# Mutating a minibinder against Globin-2

The binder covers a helical surface of Globin-2, where leucine and tyrosine side chains lie among charged and polar groups. It has 65 residues and meets this surface with two helices. Every structure is computed, and every statement about binding rests on prediction rather than measurement.

Target sequence: VSQADIAAVQTSWRRCYCSWDNEDGLKFYQTLFDSNSKIRHAFESAGATNDTEMEKQANLFGLMMTQFIDNLDDTTALNYKISGLMATHKTRNVVDPALFAIALNELVKFIGNQQPAWKNVTAVILSQMKIALSSN

Starting binder sequence: SREERVKSLIEQYIREAADLAEGFLTYIGKLKDEGASKERLARVTNLFLENLIDNLKFYEKKIKE

Here is the predicted structure of the unmutated complex.
Amino acid sequence: VSQADIAAVQTSWRRCYCSWDNEDGLKFYQTLFDSNSKIRHAFESAGATNDTEMEKQANLFGLMMTQFIDNLDDTTALNYKISGLMATHKTRNVVDPALFAIALNELVKFIGNQQPAWKNVTAVILSQMKIALSSN
Amino acid sequence: SREERVKSLIEQYIREAADLAEGFLTYIGKLKDEGASKERLARVTNLFLENLIDNLKFYEKKIKE
């Protein structure tokens, strides 16, 4: 990803996190569940489907995405954080790359701006997720 | 061995907790910089604490298995 892509995504994400915990994060997860039965079934199997659990998941997503976006210009730091997140998911037996691809694609749609930059950035993140899921 | 498994789980819990705390501190700092209300900061803090507790309970259960 270019420095221009990084800057565009960092600016775009700043707008999102300003309301993520009160509005946008929950809306994102509701949209994700409504439009993606595979994602919904994965969360239902884990028992995390009520509004309170969804709000907690949205908060986790926001915290982790902020860490990824803040480190886009430091590949070593970025990959370390992605590997940590993937280890978390492996322990919980959430290892299907398609789930992460769906979630990232829905995020790009949900944000609705800087689409080329977001697509480039999420492609890098997903690629690294797949590597981490295949490791060990 | 069970001892190696338990040690690995503890190390994993510590890393997850540290990553969660780092994410929270960064996020809350950004919200403060943007002028977020005390009520909003408290809400974000409560969500973090709930997630930290859930994470602890998850690993407690995994270690006992």

Each design mutates the running best, initially the starting binder, and only mutations that improve it are carried forward. Residues belong to the binder unless marked as the target's.

## Glu16Asp/Glu34Phe/Asp54Leu

On helix 1, Glu16 hydrogen-bonds to target Thr88 and pairs with target Arg92, while Glu34 pairs with target Arg14. Asp54, on helix 2, pairs with target Lys56. The predicted effect is strongly negative, with no reliable binding geometry. Disturbing three salt bridges together may be responsible.

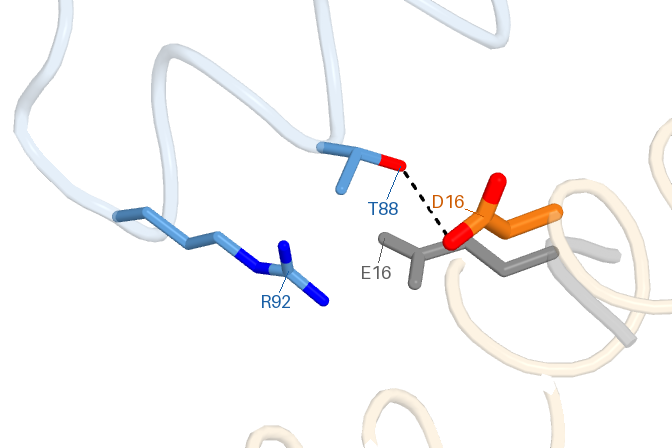
Glu16Asp, with the old side chain gray, the new one orange, and target Thr88 and Arg92 blue. These views use one predicted model apiece and draw its polar contacts as dashes; the text counts only contacts that most of the models share.

## Arg40Trp

Arg40, on helix 2, forms a salt bridge with target Asp21 and hydrogen-bonds to the backbone of target Tyr17 and Cys18. Tryptophan has a strongly negative predicted effect, leaving the binder's placement uncertain. A neutral, rigid indole probably cannot replace arginine's charge and multiple hydrogen-bond donors.

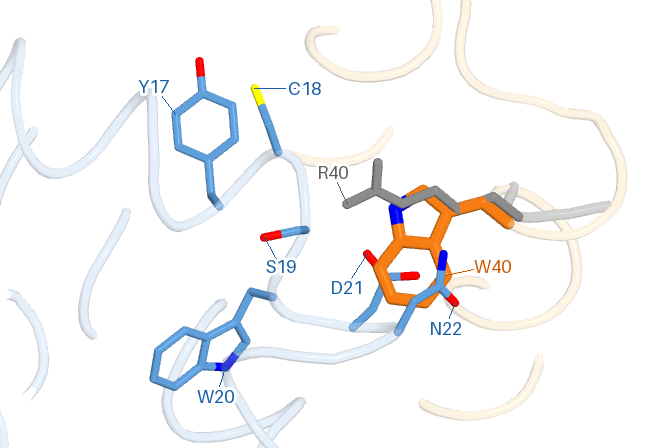
Arg40Trp laid onto the earlier pose, near target Tyr17, Cys18 and Asp21.

## Tyr27Phe

Tyr27, on helix 1, rests against target Tyr17 and Leu63 and hydrogen-bonds to target Asp21. Removing its hydroxyl is predicted to be neutral, and tyrosine stays. Phenylalanine keeps the packing and adds target Thr66, suggesting that the hydrogen bond is dispensable.

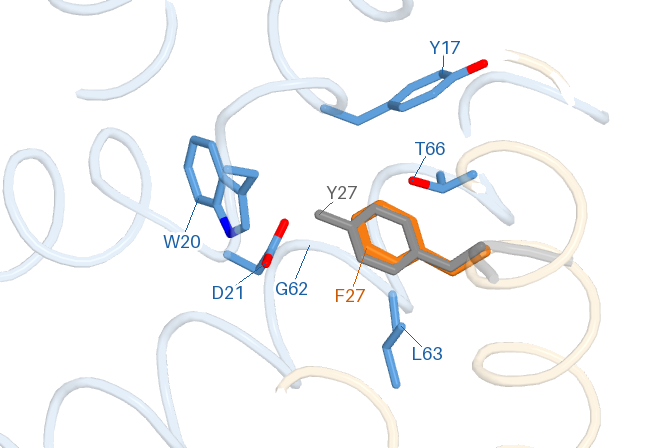
Tyr27Phe among target Tyr17, Asp21, Leu63 and Thr66.

## Glu16Gln/Arg40Tyr/Asn51Met

Glu16 and Arg40 pair with target Arg92 and Asp21, respectively, and helix 2's Asn51 hydrogen-bonds to the backbone of target Lys56. The predicted effect is large and negative. No dependable complex emerges; losing Arg40 could suffice, but the contributions are not separated.

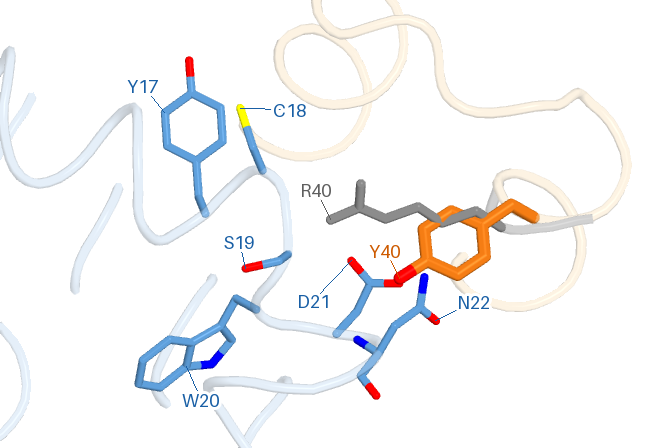
Arg40Tyr superimposed on the earlier pose, beside target Cys18, Asp21 and Asn22.

## Leu20Glu

Leu20, on helix 1, only grazes target Leu60 and Leu63. Here the predicted effect is negative. Glutamate lies against target Leu60, while contacts elsewhere disappear, including Glu34's salt bridge to target Arg14. A charge beside these leucines plausibly unsettles the fit.

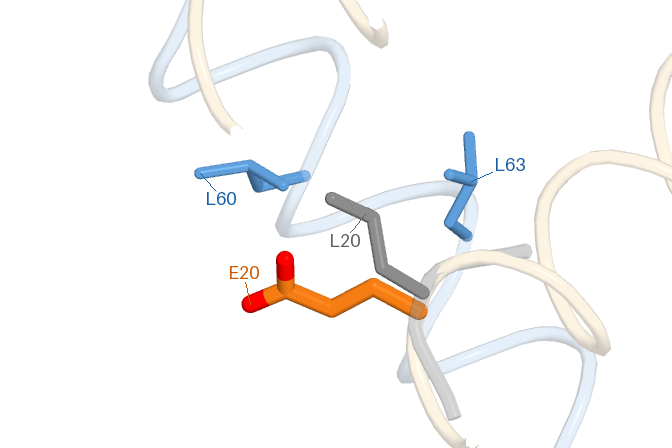
Leu20Glu beside target Leu60 and Leu63.

## Leu20Arg/Arg43Leu/Asp54Ile

Leu20 borders the same target leucines. On helix 2, Arg43 hydrogen-bonds to target Asn22, and Asp54 pairs with target Lys56 near the like-charged target Glu53. The combination is predicted to be strongly negative and cannot be reliably positioned. Both the charge near nonpolar surface and the lost polar contacts may contribute.

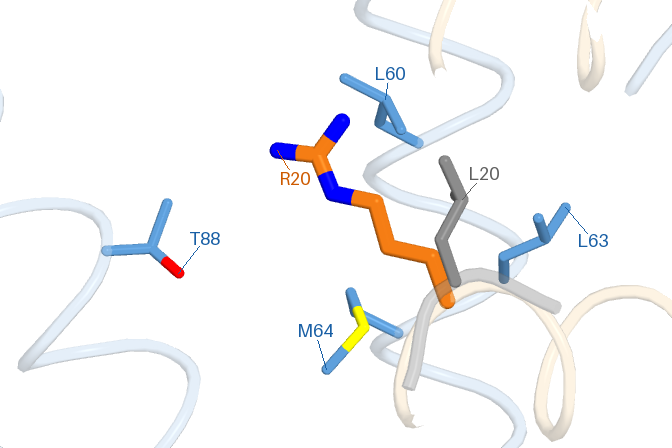
Leu20Arg overlaid on the earlier pose, with target Leu60, Leu63, Met64 and Thr88.

## Tyr27Gly

This mutation removes the ring that meets target Tyr17 and Leu63. Its predicted effect is negative. Glycine scarcely reaches target Tyr17, and Lys30 and Arg40 also lose some packing. In this background, the ring appears to supply useful surface contact.

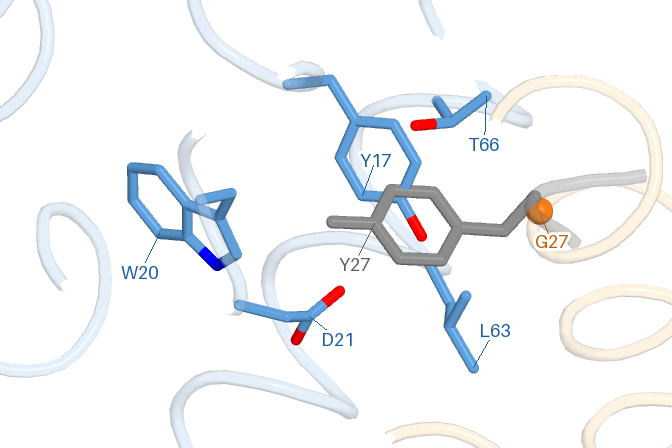
Tyr27Gly near target Tyr17, Asp21 and Leu63.

## Asn55Glu

Asn55, on helix 2, hydrogen-bonds to target Arg92. Glutamate has a positive predicted effect, and this design becomes the running best. A salt bridge replaces the hydrogen bond, although Glu16 loses its own bridge to that arginine. The gain may reflect better-placed charge pairing, along with new helix 1 contacts to target Met64, Tyr80 and Ala87.

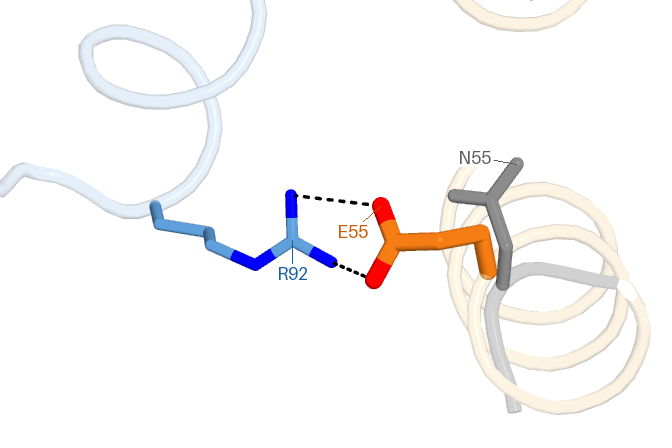
Asn55Glu beside target Arg92.

## Tyr27Val/Arg40His/Tyr59Gln

Tyr27 now contacts target Tyr17 and Asp21, Arg40 still pairs with that aspartate, and helix 2's Tyr59 skims target Thr88, Thr91 and Arg92. A strongly negative effect is predicted. Valine meets target Leu63 and Thr66, histidine touches only target Asn22, and glutamine finds no stable partner. Losing Arg40's polar network is a likely contributor.

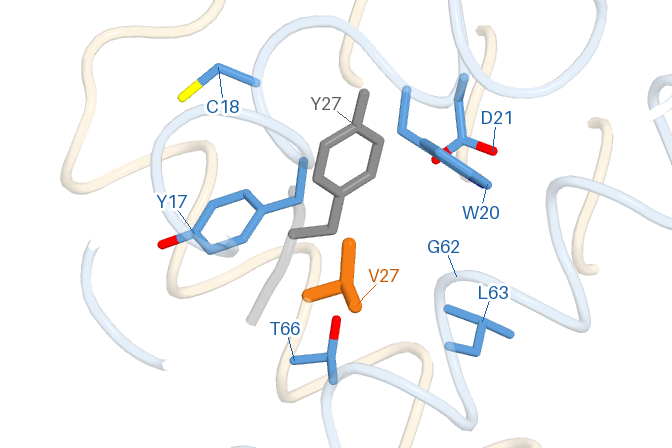
Tyr27Val among target Tyr17, Asp21, Leu63 and Thr66.

## Tyr27Glu

Tyr27 both packs against and hydrogen-bonds to target Tyr17 and Asp21. With glutamate, the predicted effect is strongly negative, and no trustworthy arrangement is found. Repulsion from target Asp21 could explain why an acid costs more than glycine does in the earlier design.

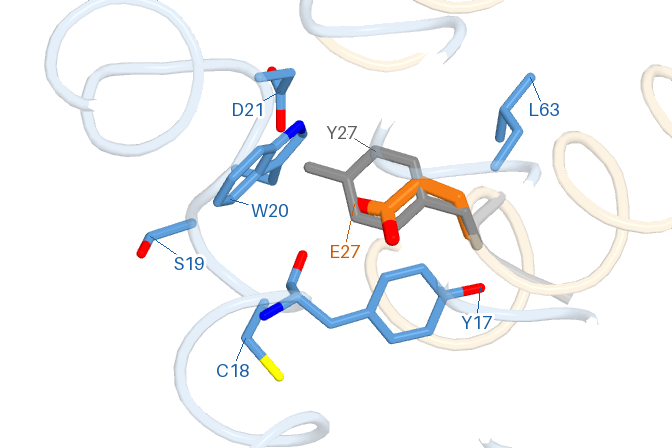
Tyr27Glu placed on the earlier pose, near target Tyr17 and Asp21.

## Lys30Trp

Lys30, on helix 1, lies against target Tyr17 and the like-charged target Arg14. The predicted effect is positive, so Trp30 joins Glu55 in the running best. The indole contacts target Trp13, Arg14, Tyr17, Cys18 and Thr66, and Asp33 gains a salt bridge to target Arg14. Broader packing and relief of repulsion probably both help.

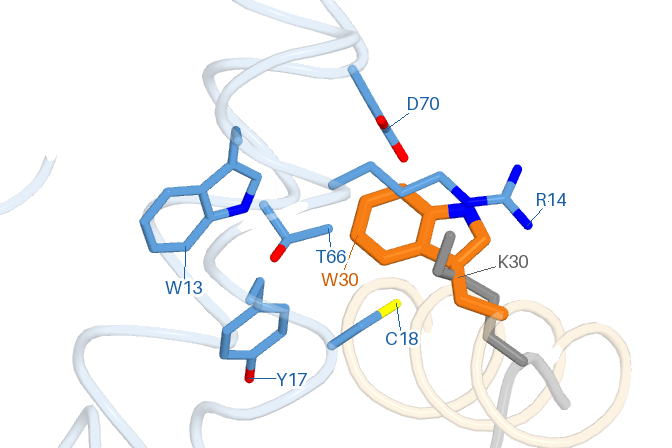
Lys30Trp with target Trp13, Arg14, Tyr17, Cys18 and Thr66.

## Arg15Tyr/Tyr59Thr/Lys62Tyr

Arg15, on helix 1, hydrogen-bonds to target Tyr80 and Ser83. On helix 2, Lys62 rests on target Thr91, which Tyr59 only brushes. Together the mutations have a large negative predicted effect. The binder's position becomes uncertain, perhaps partly because Arg15's hydrogen bonds are lost.

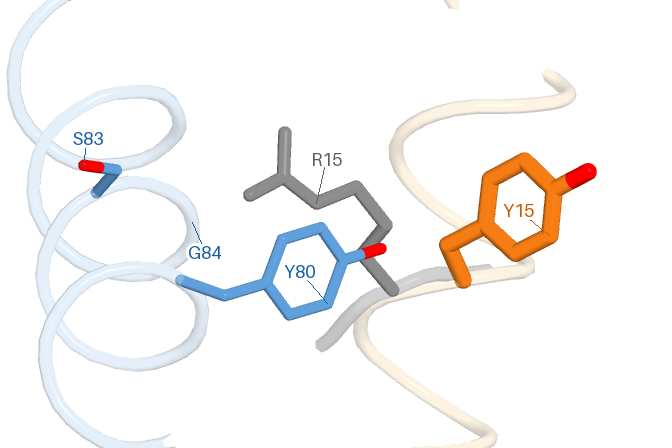
Arg15Tyr near target Tyr80, Ser83 and Gly84.

## Gln12Glu/Asp19Ile/Tyr27Gly

Along helix 1, Gln12 contacts target Ala87 and Thr91, Asp19 touches target Met64 and pairs with target Lys81, and Tyr27 meets target Tyr17, Cys18 and Asp21. The effect is predicted to be positive, and all three mutations enter the running best.

Glu12 keeps the hydrogen bond to target Thr91 and adds target Thr88. Ile19 fits against target Gln67, Lys81, Gly84 and Leu85, and Glu16 and Leu20 also reach that leucine. Gly27 makes almost no contact. Since glycine alone is unfavorable in the starting binder, the new packing may offset the missing ring, though no mutation can take sole credit.

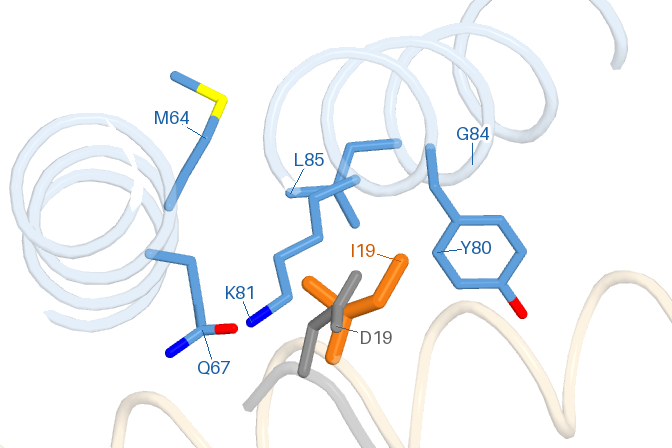
Asp19Ile among target Gln67, Lys81, Gly84 and Leu85.

## Leu47Met/Glu50Asp/Glu55Lys

On helix 2, Leu47 covers target Glu55, Lys56 and Asn59, Glu50 grazes target Lys56, and the binder's Glu55 pairs with target Arg92. The predicted effect is neutral, leaving the running best unchanged. Methionine and aspartate preserve their predecessors' contacts, while lysine reaches target Leu60 but sits near target Arg92. That packing and Glu16's regained hydrogen bond to target Thr88 might balance the repulsion.

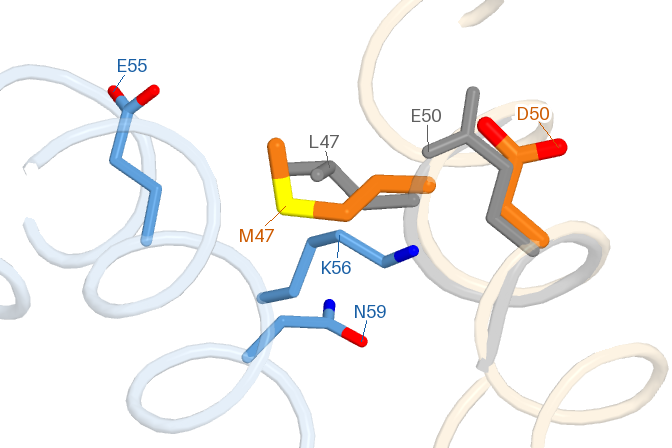
Leu47Met and Glu50Asp beside target Glu55, Lys56 and Asn59.

## Arg15Gln/Ile19Asp/Gly23Ala

Arg15 hydrogen-bonds to target Tyr80 and Ser83, Ile19 reaches target Leu85, and helix 1's Gly23 skims target Leu63, Thr66 and Gln67. Essentially no effect is predicted, and the mutations are not kept. Glutamine retains the bond to target Tyr80's backbone, aspartate pairs with target Lys81, and alanine engages glycine's three neighbors. These contacts may compensate for lost packing on target Leu85.

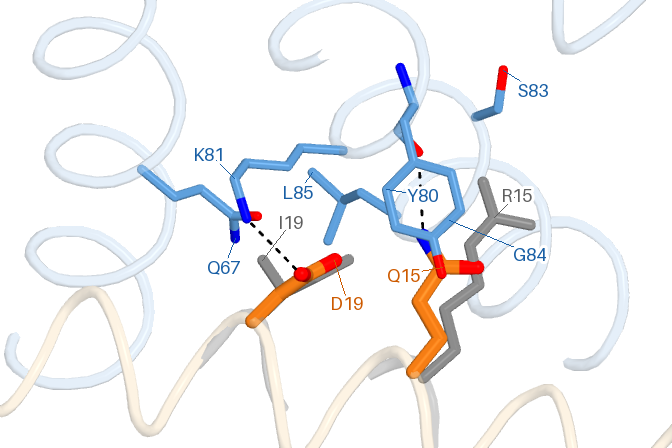
Ile19Asp and Arg15Gln with target Tyr80, Lys81, Ser83 and Leu85.

## Phe24Met/Leu31Asn/Arg40Gln

On helix 1, Phe24 lightly touches target Leu63, and Leu31 lies against target Tyr17 and Cys18. Arg40 bonds to target Cys18 and Asp21. The predicted effect is strongly negative, without a credible docked structure. This fits a need for Arg40, although making position 31 polar may also hurt.

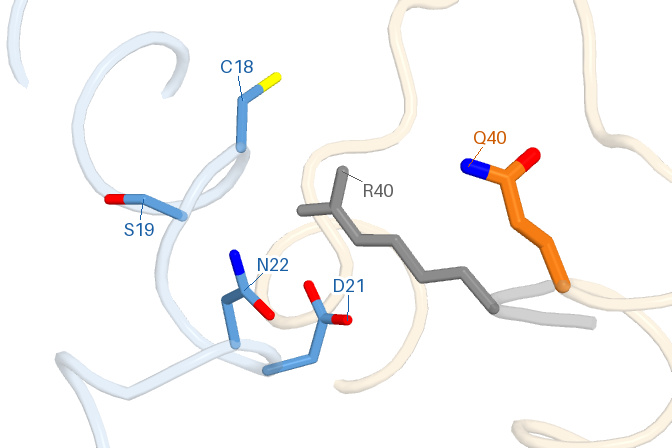
Arg40Gln laid over the earlier pose, near target Cys18, Asp21 and Asn22.

## Leu47Phe/Phe48Ile/Glu50Met

On helix 2, Leu47 contacts target Glu55, Lys56 and Asn59, Phe48 meets target Leu63, and Glu50 hardly reaches target Lys56. A negative effect is predicted, so the running best stands. Phe47 and Ile48 keep the same partners, and Met50 has no steady one. Asn51 loses its hydrogen bonds to target Lys56 and Asn59, suggesting that the altered shapes disturb the local fit.

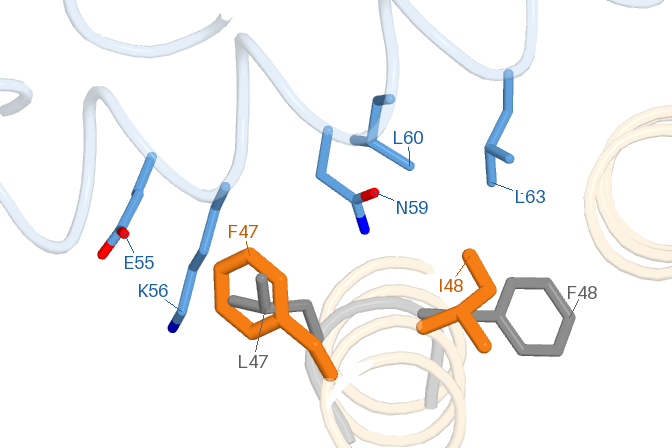
Leu47Phe and Phe48Ile near target Glu55, Lys56, Asn59 and Leu63.

## The overall best design

The best design carries Gln12Glu/Asp19Ile/Tyr27Gly/Lys30Trp/Asn55Glu. Relative to the start, the predicted effect is strongly positive, and the interface is modelled with confidence.

Final sequence: SREERVKSLIEEYIREAAILAEGFLTGIGWLKDEGASKERLARVTNLFLENLIDELKFYEKKIKE

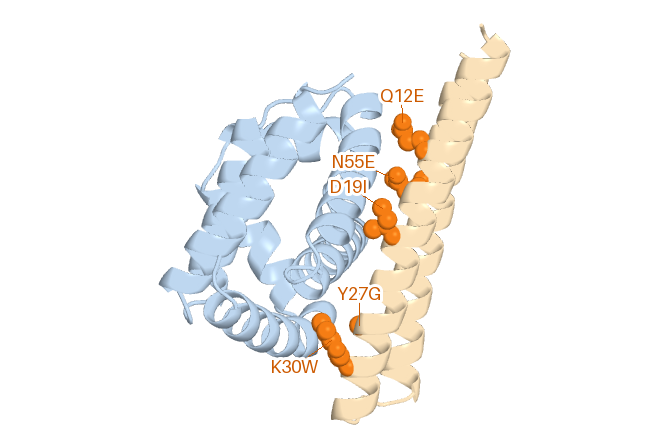
The final complex, with the target pale blue, the binder pale orange, and side chains that differ from the start as orange spheres.

## What Globin-2 wants from a binder

The predictions favor arginine at position 40, facing target Asp21, and tryptophan at 30, against target Trp13, Arg14 and Tyr17. Glutamate at 55 suits target Arg92 better than asparagine does, although lysine is tolerated in one combination. Support is less direct for nonpolar side chains at 19 and 20 around target Leu85, and for hydrogen-bond donors at 15 and 51 that reach the target's backbone.

The predictions disfavor replacing Arg40, since every design lacking it fares much worse. They also argue against charge at 20, an acid at 27, and disturbing several salt bridges at once. Position 27 depends on context: tyrosine and phenylalanine serve about equally in the starting binder, while glycine is part of an improvement only in a later background, alongside Gln12Glu/Asp19Ile.